Designing a nanobody against Stage V sporulation protein S

The target is bacterial Stage V sporulation protein S: METLKVSSKSNPNKVAGAIVGSLNKNEKLEIQAIGAGAVNQASKALAVARRFLAEEGKDLYAVPGFIEVEIDGETRTGITFRVYLTKKKAE

The starting nanobody, numbered sequentially along its chain, is: QLQLVESGGGLVQAGGSLRLSCTASGSVVIMGWFRQGPGKEREFVAYILVDGGNTYYADSVKGRFTISRDNAKNTLYLQMNSLKSEDTAVYYCAALGANYSYGFVWGKGTRVTVSS

Predicted complex (target, then binder):
């Protein structure tokens, strides 16, 4: 599973491009986001990626989880999104 | 505001070639081509990831169409070879901009007609 790290300074449109590229290769990926700003950018990127995939008749879904990382000797809890490619429902 | 201007459409005989162009007015991260034939839904043709240059094609055009990009001119191309009547459509350029506007931008389209 490919891993994509997102920060609070990440550009959501650029991250969305990486999401689309990774899903087209592997049909799945994991996003890692440490801190509220990073989670915000990751969530925006997922929303943008959905708009692109819809034009291909595709969609995605994301399952949130936790990850623990060590930063400067301290353990911090981050958010993961496990992202999966799916077909757009015809409704 | 990101704007897309297509050109290069026209009338061509089956078996012929055309090259479509699309110039973007700002920074982009994905560019692509979609088309809508008479009485059909708009369908994916090809796209390119600006970073890294990876390309993707619909099965119906693989081997006949080539998507490419001139980064200096901020211009997307679609080289269409071995054209068939089934390729008759309005071809739309689409792009995801690098700015914080969240959404794909669409060109007005350029008409391609393939005659026998």
């Amino acid at each position: 599973m490919e891993t994509l790290k997102v920060s609070s300074k990440s550009n959501p449109n650029k991250v969305a491009g990486a999401i689309v590229g990774s899903l087209n290769k592997n049909e799945k990926l994991e996003i890692q986001a440490i801190g509220a700003g990073a989670v915000n950018q990751a969530s925006k990127a997922l929303a943008v990626a959905r708009r692109f995939l819809a034009e291909e008749g595709k969609d995605l879904y994301a399952v949130p989880g936790f990850i623990e990382v060590e930063i400067d000797g301290e353990t911090r809890t981050g958010i993961t999104f496990r992202v999966y490619l799916t077909k757009k429902k015809a409704e | 505001q990101l704007q897309l201007v297509e050109s290069g459409g026209g009338l061509v005989q089956a078996g012929g070639s055309l090259r479509l162009s699309c110039t973007a007015s700002g920074s982009v991260v994905i560019m692509g081509w979609f088309r809508q034939g008479p009485g059909k839904e708009r369908e994916f043709v090809a796209y390119i990831l600006v970073d890294g240059g990876n390309t993707y094609y619909a099965d119906s055009v693989k081997g006949r169409f080539t998507i490419s990009r001139d980064n200096a001119k901020n211009t997307l191309y679609l080289q269409m070879n071995s054209l068939k009547s089934e390729d008759t459509a309005v071809y739309y350029c689409a792009a995801l901009g690098a700015n914080y506007s969240y959404g794909f931008v669409w060109g007005k389209g350029t008409r391609v007609t393939v005659s026998s």

All structures and shifts in binding here are computed from predicted interfaces, not measured.

The starting nanobody is the first template, the design a variant is built on and compared with. Its Y47 rests against target V20 and F52 and hydrogen-bonds to N24, its Y56 grazes target G21, and its Y102 meets target P12, K44 and V48, with a backbone hydrogen bond to R51. What do Y47->M, Y56->S and Y102->V do together? The variant comes out behind in the prediction. It cannot be placed reliably on the target; losing three aromatic rings may remove too much contact, but no single change can be blamed.

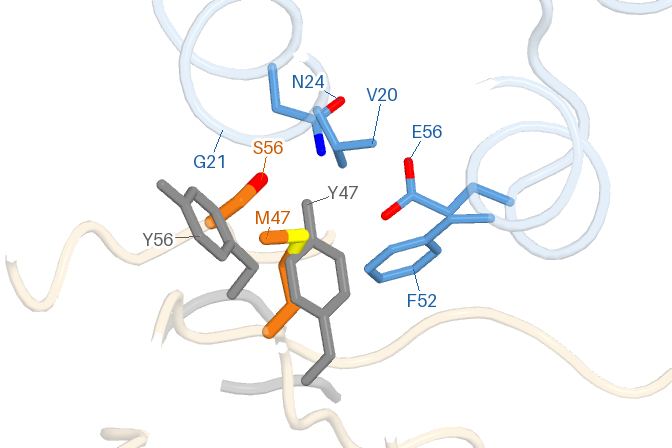
Y47->M and Y56->S, with old side chains in gray, new ones in orange, and target V20, G21, N24, F52 and E56 in blue. The close-ups each come from a single predicted structure, whose polar contacts are dashed; the text counts only contacts that most of the models share.

What about Y102->P alone, replacing the binder tyrosine that lies against target P12, K44 and V48 and bonds to R51? Predicted affinity is lower. The binding geometry becomes uncertain, perhaps because proline both shortens the side chain and constrains the backbone in a way this version of the loop accommodates poorly.

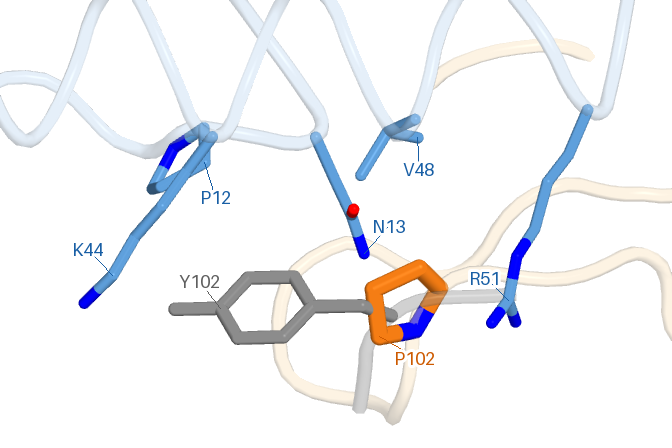
Y102->P beside target P12, N13, K44, V48 and R51.

Binder I30 touches target G17 and F52. How does I30->F fare alongside Y47->D and Y102->Q, which replace the tyrosines by target V20 and V48, respectively? The modelled interface deteriorates. No dependable arrangement emerges. A charged aspartate beside hydrophobic V20 and F52 is a plausible cost, though the other changes may contribute.

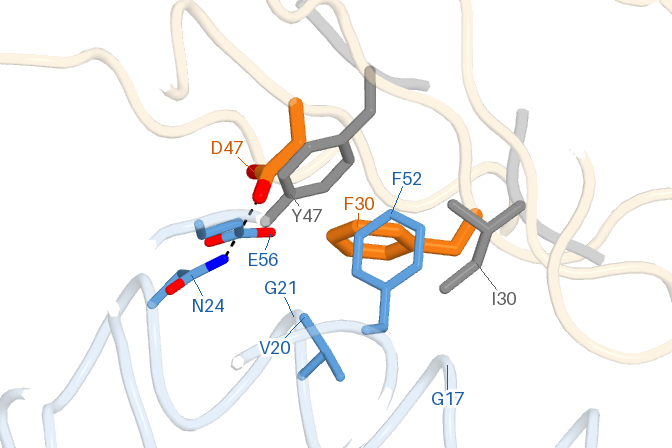
Y47->D and I30->F with target G17, V20, G21, N24, F52 and E56.

Binder F104 leans on target F52. What follows from F104->R? Computed binding is about the same, and the template stays. The arginine still touches target F52, hydrogen-bonds to the R51 backbone and lies against E55, forming a salt bridge. Binder L96 gains contact with target F52, but binder R42 loses its own bridge to E55, so one charge pair may simply replace another.

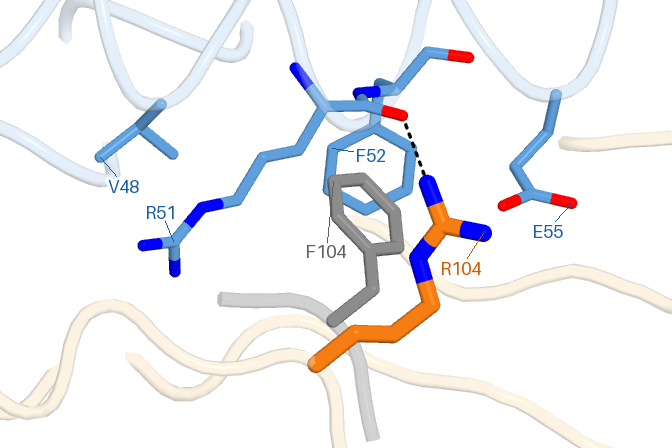
F104->R among target V48, R51, F52 and E55.

Binder L49 brushes target G17 and G21, binder G97 makes a backbone hydrogen bond to target N13, and binder F104 meets target F52. What is the effect of L49->N, G97->S and F104->Y? The combination is predicted to be damaging. With no trustworthy placement of the binder, contacts cannot say why.

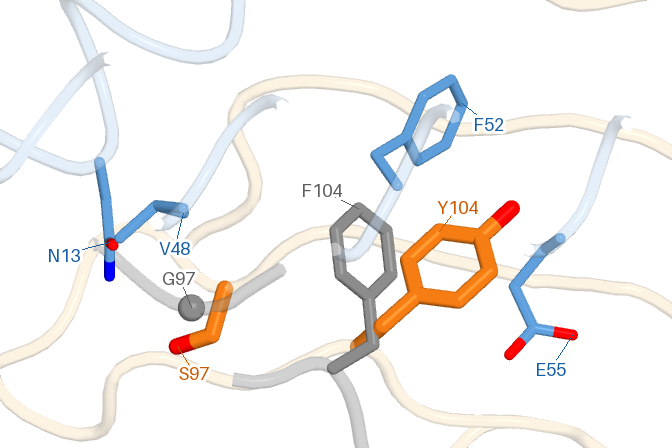
F104->Y and G97->S near target N13, V48, F52 and E55.

What does Y47->I do on its own, where the binder's tyrosine covers target V20 and F52 and bonds to N24? Computed binding goes down. The model settles on no clear complex. Isoleucine is hydrophobic too, which suggests that the site needs the ring's reach, its hydroxyl, or both.

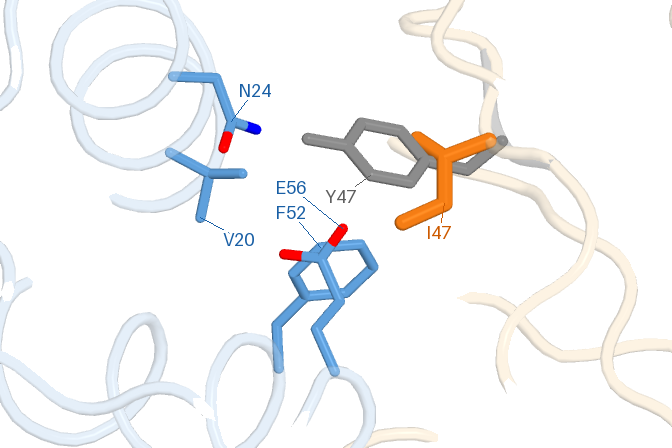
Y47->I, with the variant laid onto the earlier design's pose, near target V20, N24, F52 and E56.

And F104->Y alone, adding a hydroxyl to the binder ring next to target F52? The change is predicted to be tolerated, without a gain, and is not kept. The tyrosine touches target F52 and E55, and binder L96 also reaches F52, but these extra contacts apparently add little. The earlier setback involving F104->Y therefore probably depended on its companions.

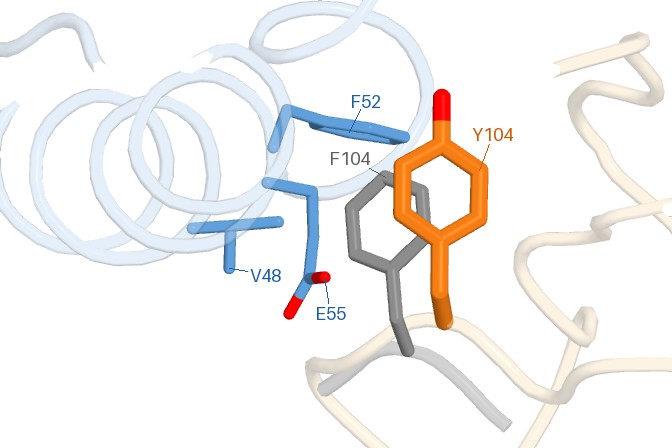
F104->Y alongside target V48, F52 and E55.

Binder G52 has no lasting contact with the target, binder Y102 engages target P12, K44, V48 and R51, and binder F104 touches target F52. How do G52->S, Y102->P and F104->T behave together? This variant comes out ahead in the prediction and becomes the template. Binder S52 still has no steady partner, P102 only skims target N13, V48 and R51, and T104 only skims target F52 and E55. These lighter contacts do not explain the gain. Since Y102->P alone was unfavorable, proline's effect seems to depend on the accompanying changes, possibly through loop shape.

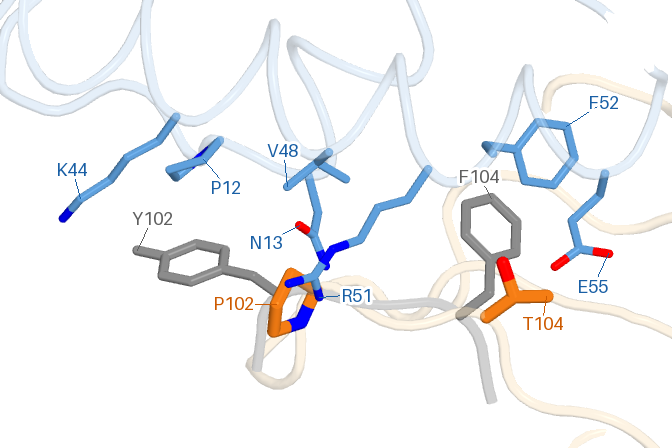
Y102->P and F104->T with target P12, N13, K44, V48, R51, F52 and E55.

In this template, binder V29 sits against target N13 and K14, binder Y47 against target V20, N24 and F52, and binder Y56 against target G21. What comes of V29->W, Y47->G and Y56->S? Predicted affinity is much lower. The binder has no well-defined position. Tryptophan may crowd the target helix while the other changes strip away aromatic surface, but their shares cannot be separated.

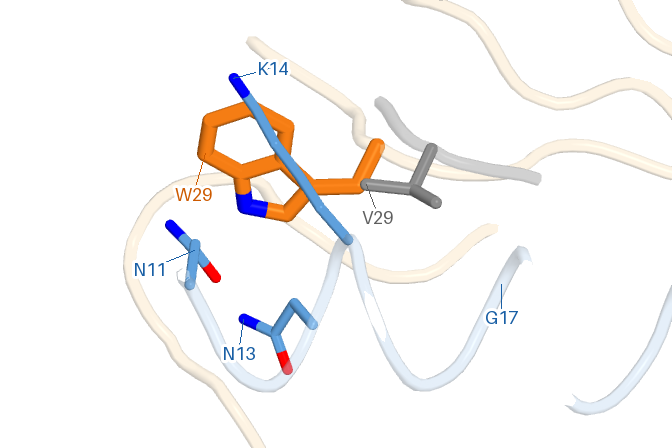
V29->W beside target N11, N13, K14 and G17.

Binder T55 makes no consistent target contact, while binder S101 has a backbone hydrogen bond to target N13. What happens with T55->I and S101->N? The modelled interface improves, and both changes enter the template. Binder I55 remains without a steady contact and N101 keeps the same backbone bond, so the contacts reveal neither the cause nor which change matters.

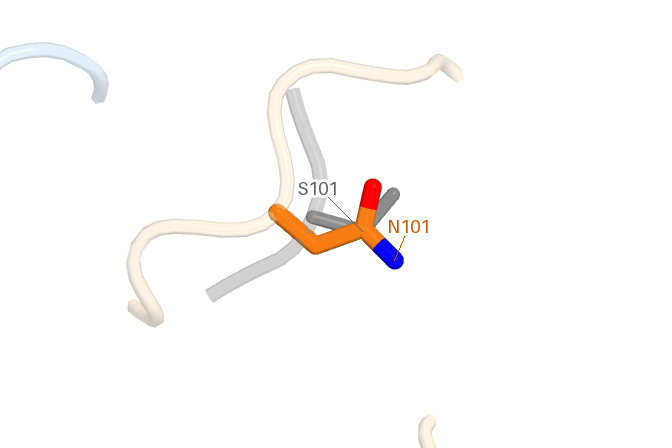
S101->N, with no target residue near enough to be drawn.

Binder Y56 now hydrogen-bonds to the backbone of target G21 and touches N24. What does removing its hydroxyl through Y56->F do? Computed binding goes up, and the change is carried forward. The phenylalanine gives up the bond but lies against both G21 and N24. Glycine leaves a helix surface exposed, and a plain nonpolar ring may settle there more comfortably.

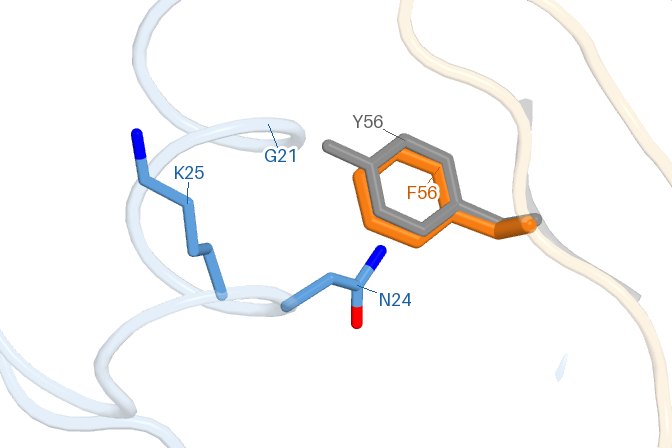
Y56->F next to target G21, N24 and K25.

Binder P102 has only glancing contact with target N13, V48 and R51. How does P102->S fare? It comes out far behind in the prediction. Serine still grazes N13 and R51, and binder Y100 picks up target K44. Such small shifts hardly account for the loss; more likely, proline holds the present loop in a useful shape that flexible serine cannot maintain.

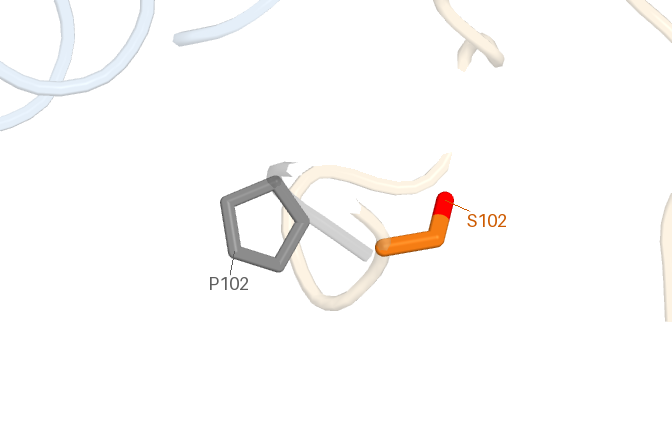
P102->S, with the old binder laid onto the new pose and no target residue close enough to draw.

Binder T104 lightly touches target F52 and E55. What results from T104->A? Predicted affinity is lower. Alanine makes no persistent contact, so threonine's modest reach, or the influence of its branched side chain on the loop, appears to be useful.

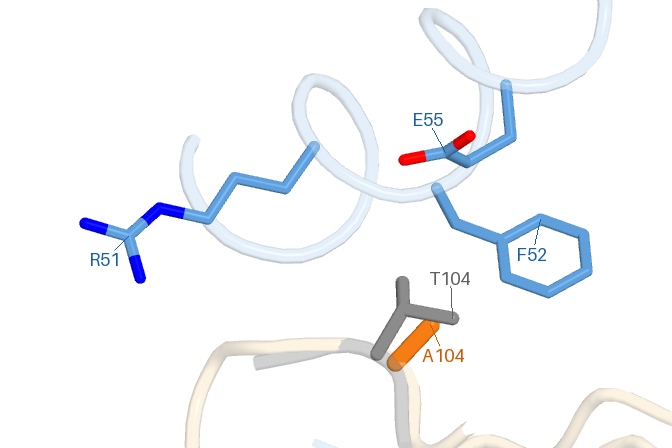
T104->A near target R51, F52 and E55.

What happens when V29->E puts an acid where the binder's valine meets target N13 and K14? The change is predicted to be severely damaging. No reliable complex is found. Although the lysine offers an opposite charge, the spot may suit a compact nonpolar group better than a long side chain that needs water around it.

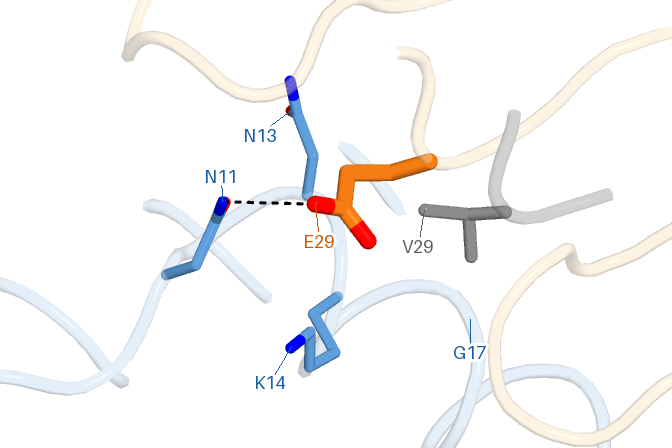
V29->E with target N11, N13, K14 and G17.

Binder Y47 now lies against target V20, F52 and E56 and hydrogen-bonds to N24 and E56. What does Y47->S, which keeps a hydroxyl on a shorter side chain, do? The modelled interface deteriorates sharply. Serine only just reaches target E56, and a new contact between binder T104 and target F52 does not compensate. Taken with isoleucine's result, this suggests that the ring both covers the hydrophobic patch and carries the hydroxyl to its partners.

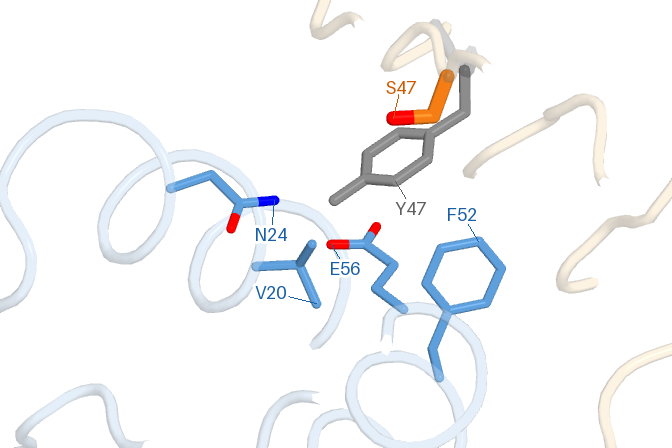
Y47->S among target V20, N24, F52 and E56.

Binder G103 makes faint contact with target R51. What is the effect of G103->D? It is predicted to be advantageous and joins the template. The aspartate forms a salt bridge with R51, the likely source of the gain. Unlike F104->R, it adds a charge pair without displacing another.

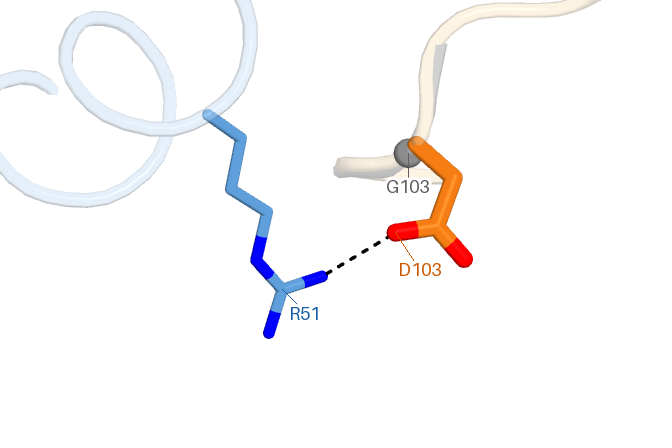
G103->D beside target R51.

Binder L49 now rests on target G21. Where does L49->S lead? Computed binding goes down steeply. Serine loses steady contact, and binder Y47 lets go of target E56, instead touching G21 and bonding to the V20 backbone, while binder F34 picks up target E56. Leucine probably fills the space over the glycine and helps keep its neighbors in position.

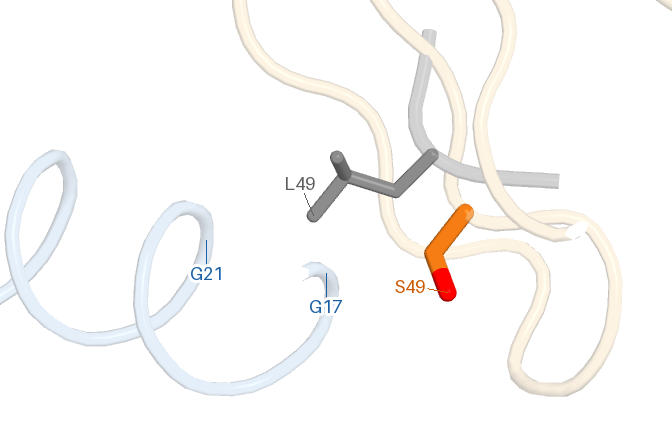
L49->S near target G17 and G21.

What about V29->L, which adds one carbon to the binder side chain facing target N13 and K14? Predicted affinity is far lower. Leucine touches the same two residues and binder D51 gains a salt bridge to target K14, but binder I30 loses contact with target V20. The longer side chain may wedge the surfaces apart, consistent with the glutamate and tryptophan variants.

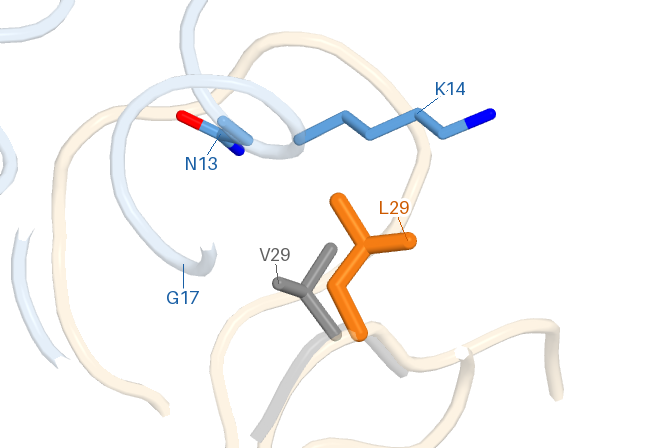
V29->L alongside target N13, K14 and G17.

Binder F56 spans target G21 and N24, and binder T104 brushes target F52 and E55. How do F56->V and T104->N compare with the template? The pair comes out behind in the prediction. Valine keeps N24 but loses G21, while asparagine makes marginal contact with target R51, F52 and E55. Lost cover over the glycine is a reasonable explanation, though neither change is isolated.

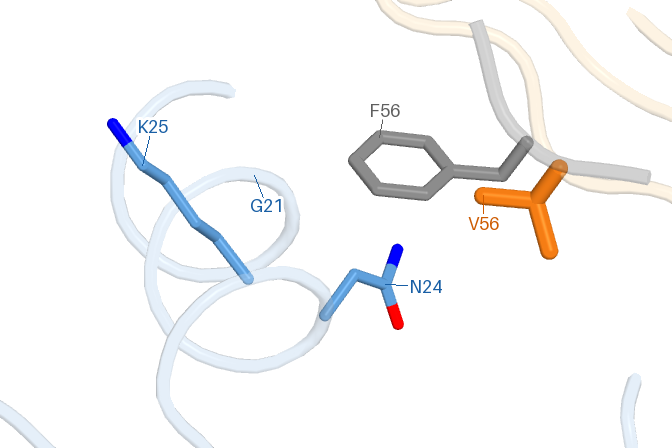
F56->V with target G21, N24 and K25.

The best design overall carries G52->S, T55->I, Y56->F, S101->N, Y102->P, G103->D and F104->T. Its interface is confidently modelled, and its predicted affinity is far higher than that of the starting nanobody.

Its sequence is: QLQLVESGGGLVQAGGSLRLSCTASGSVVIMGWFRQGPGKEREFVAYILVDSGNIFYADSVKGRFTISRDNAKNTLYLQMNSLKSEDTAVYYCAALGANYNPDTVWGKGTRVTVSS

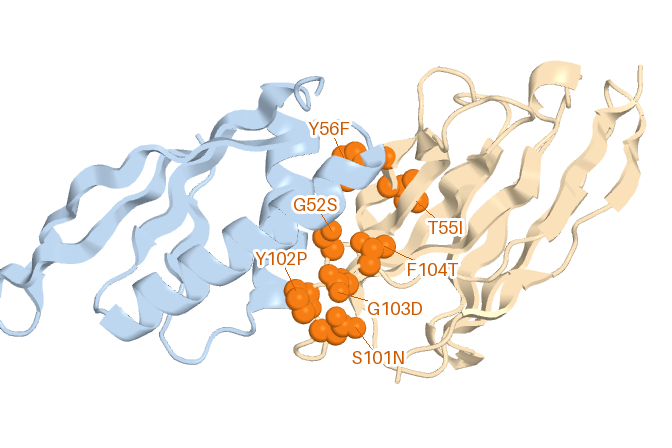
The whole final complex, with the target in pale blue, the binder in pale orange and side chains that differ from the start as orange spheres.

The predictions favor a binder that covers the target's G17, V20, G21 and F52 with closely fitted nonpolar side chains: isoleucine at binder position 30, leucine at 49, phenylalanine at 56, and tyrosine at 47, which also hydrogen-bonds to target N24 and E56. Position 29 is best served by compact valine against target N13 and K14. Binder L96 meets target N13 and V48, while binder G97, A98, N99 and N101 make backbone hydrogen bonds with target N11 or N13.

They also favor complementary charges, with binder D103 opposite target R51 and binder R42 opposite target E55, while binder F34, F44 and W106 lie along target E55 or E56. In the final loop, proline at 102 and threonine at 104 are preferred despite modest contacts, although proline does not help when introduced alone. The changes to avoid are enlarging or charging position 29, removing the ring at 47, making 49 small and polar, and, less certainly, shrinking 56.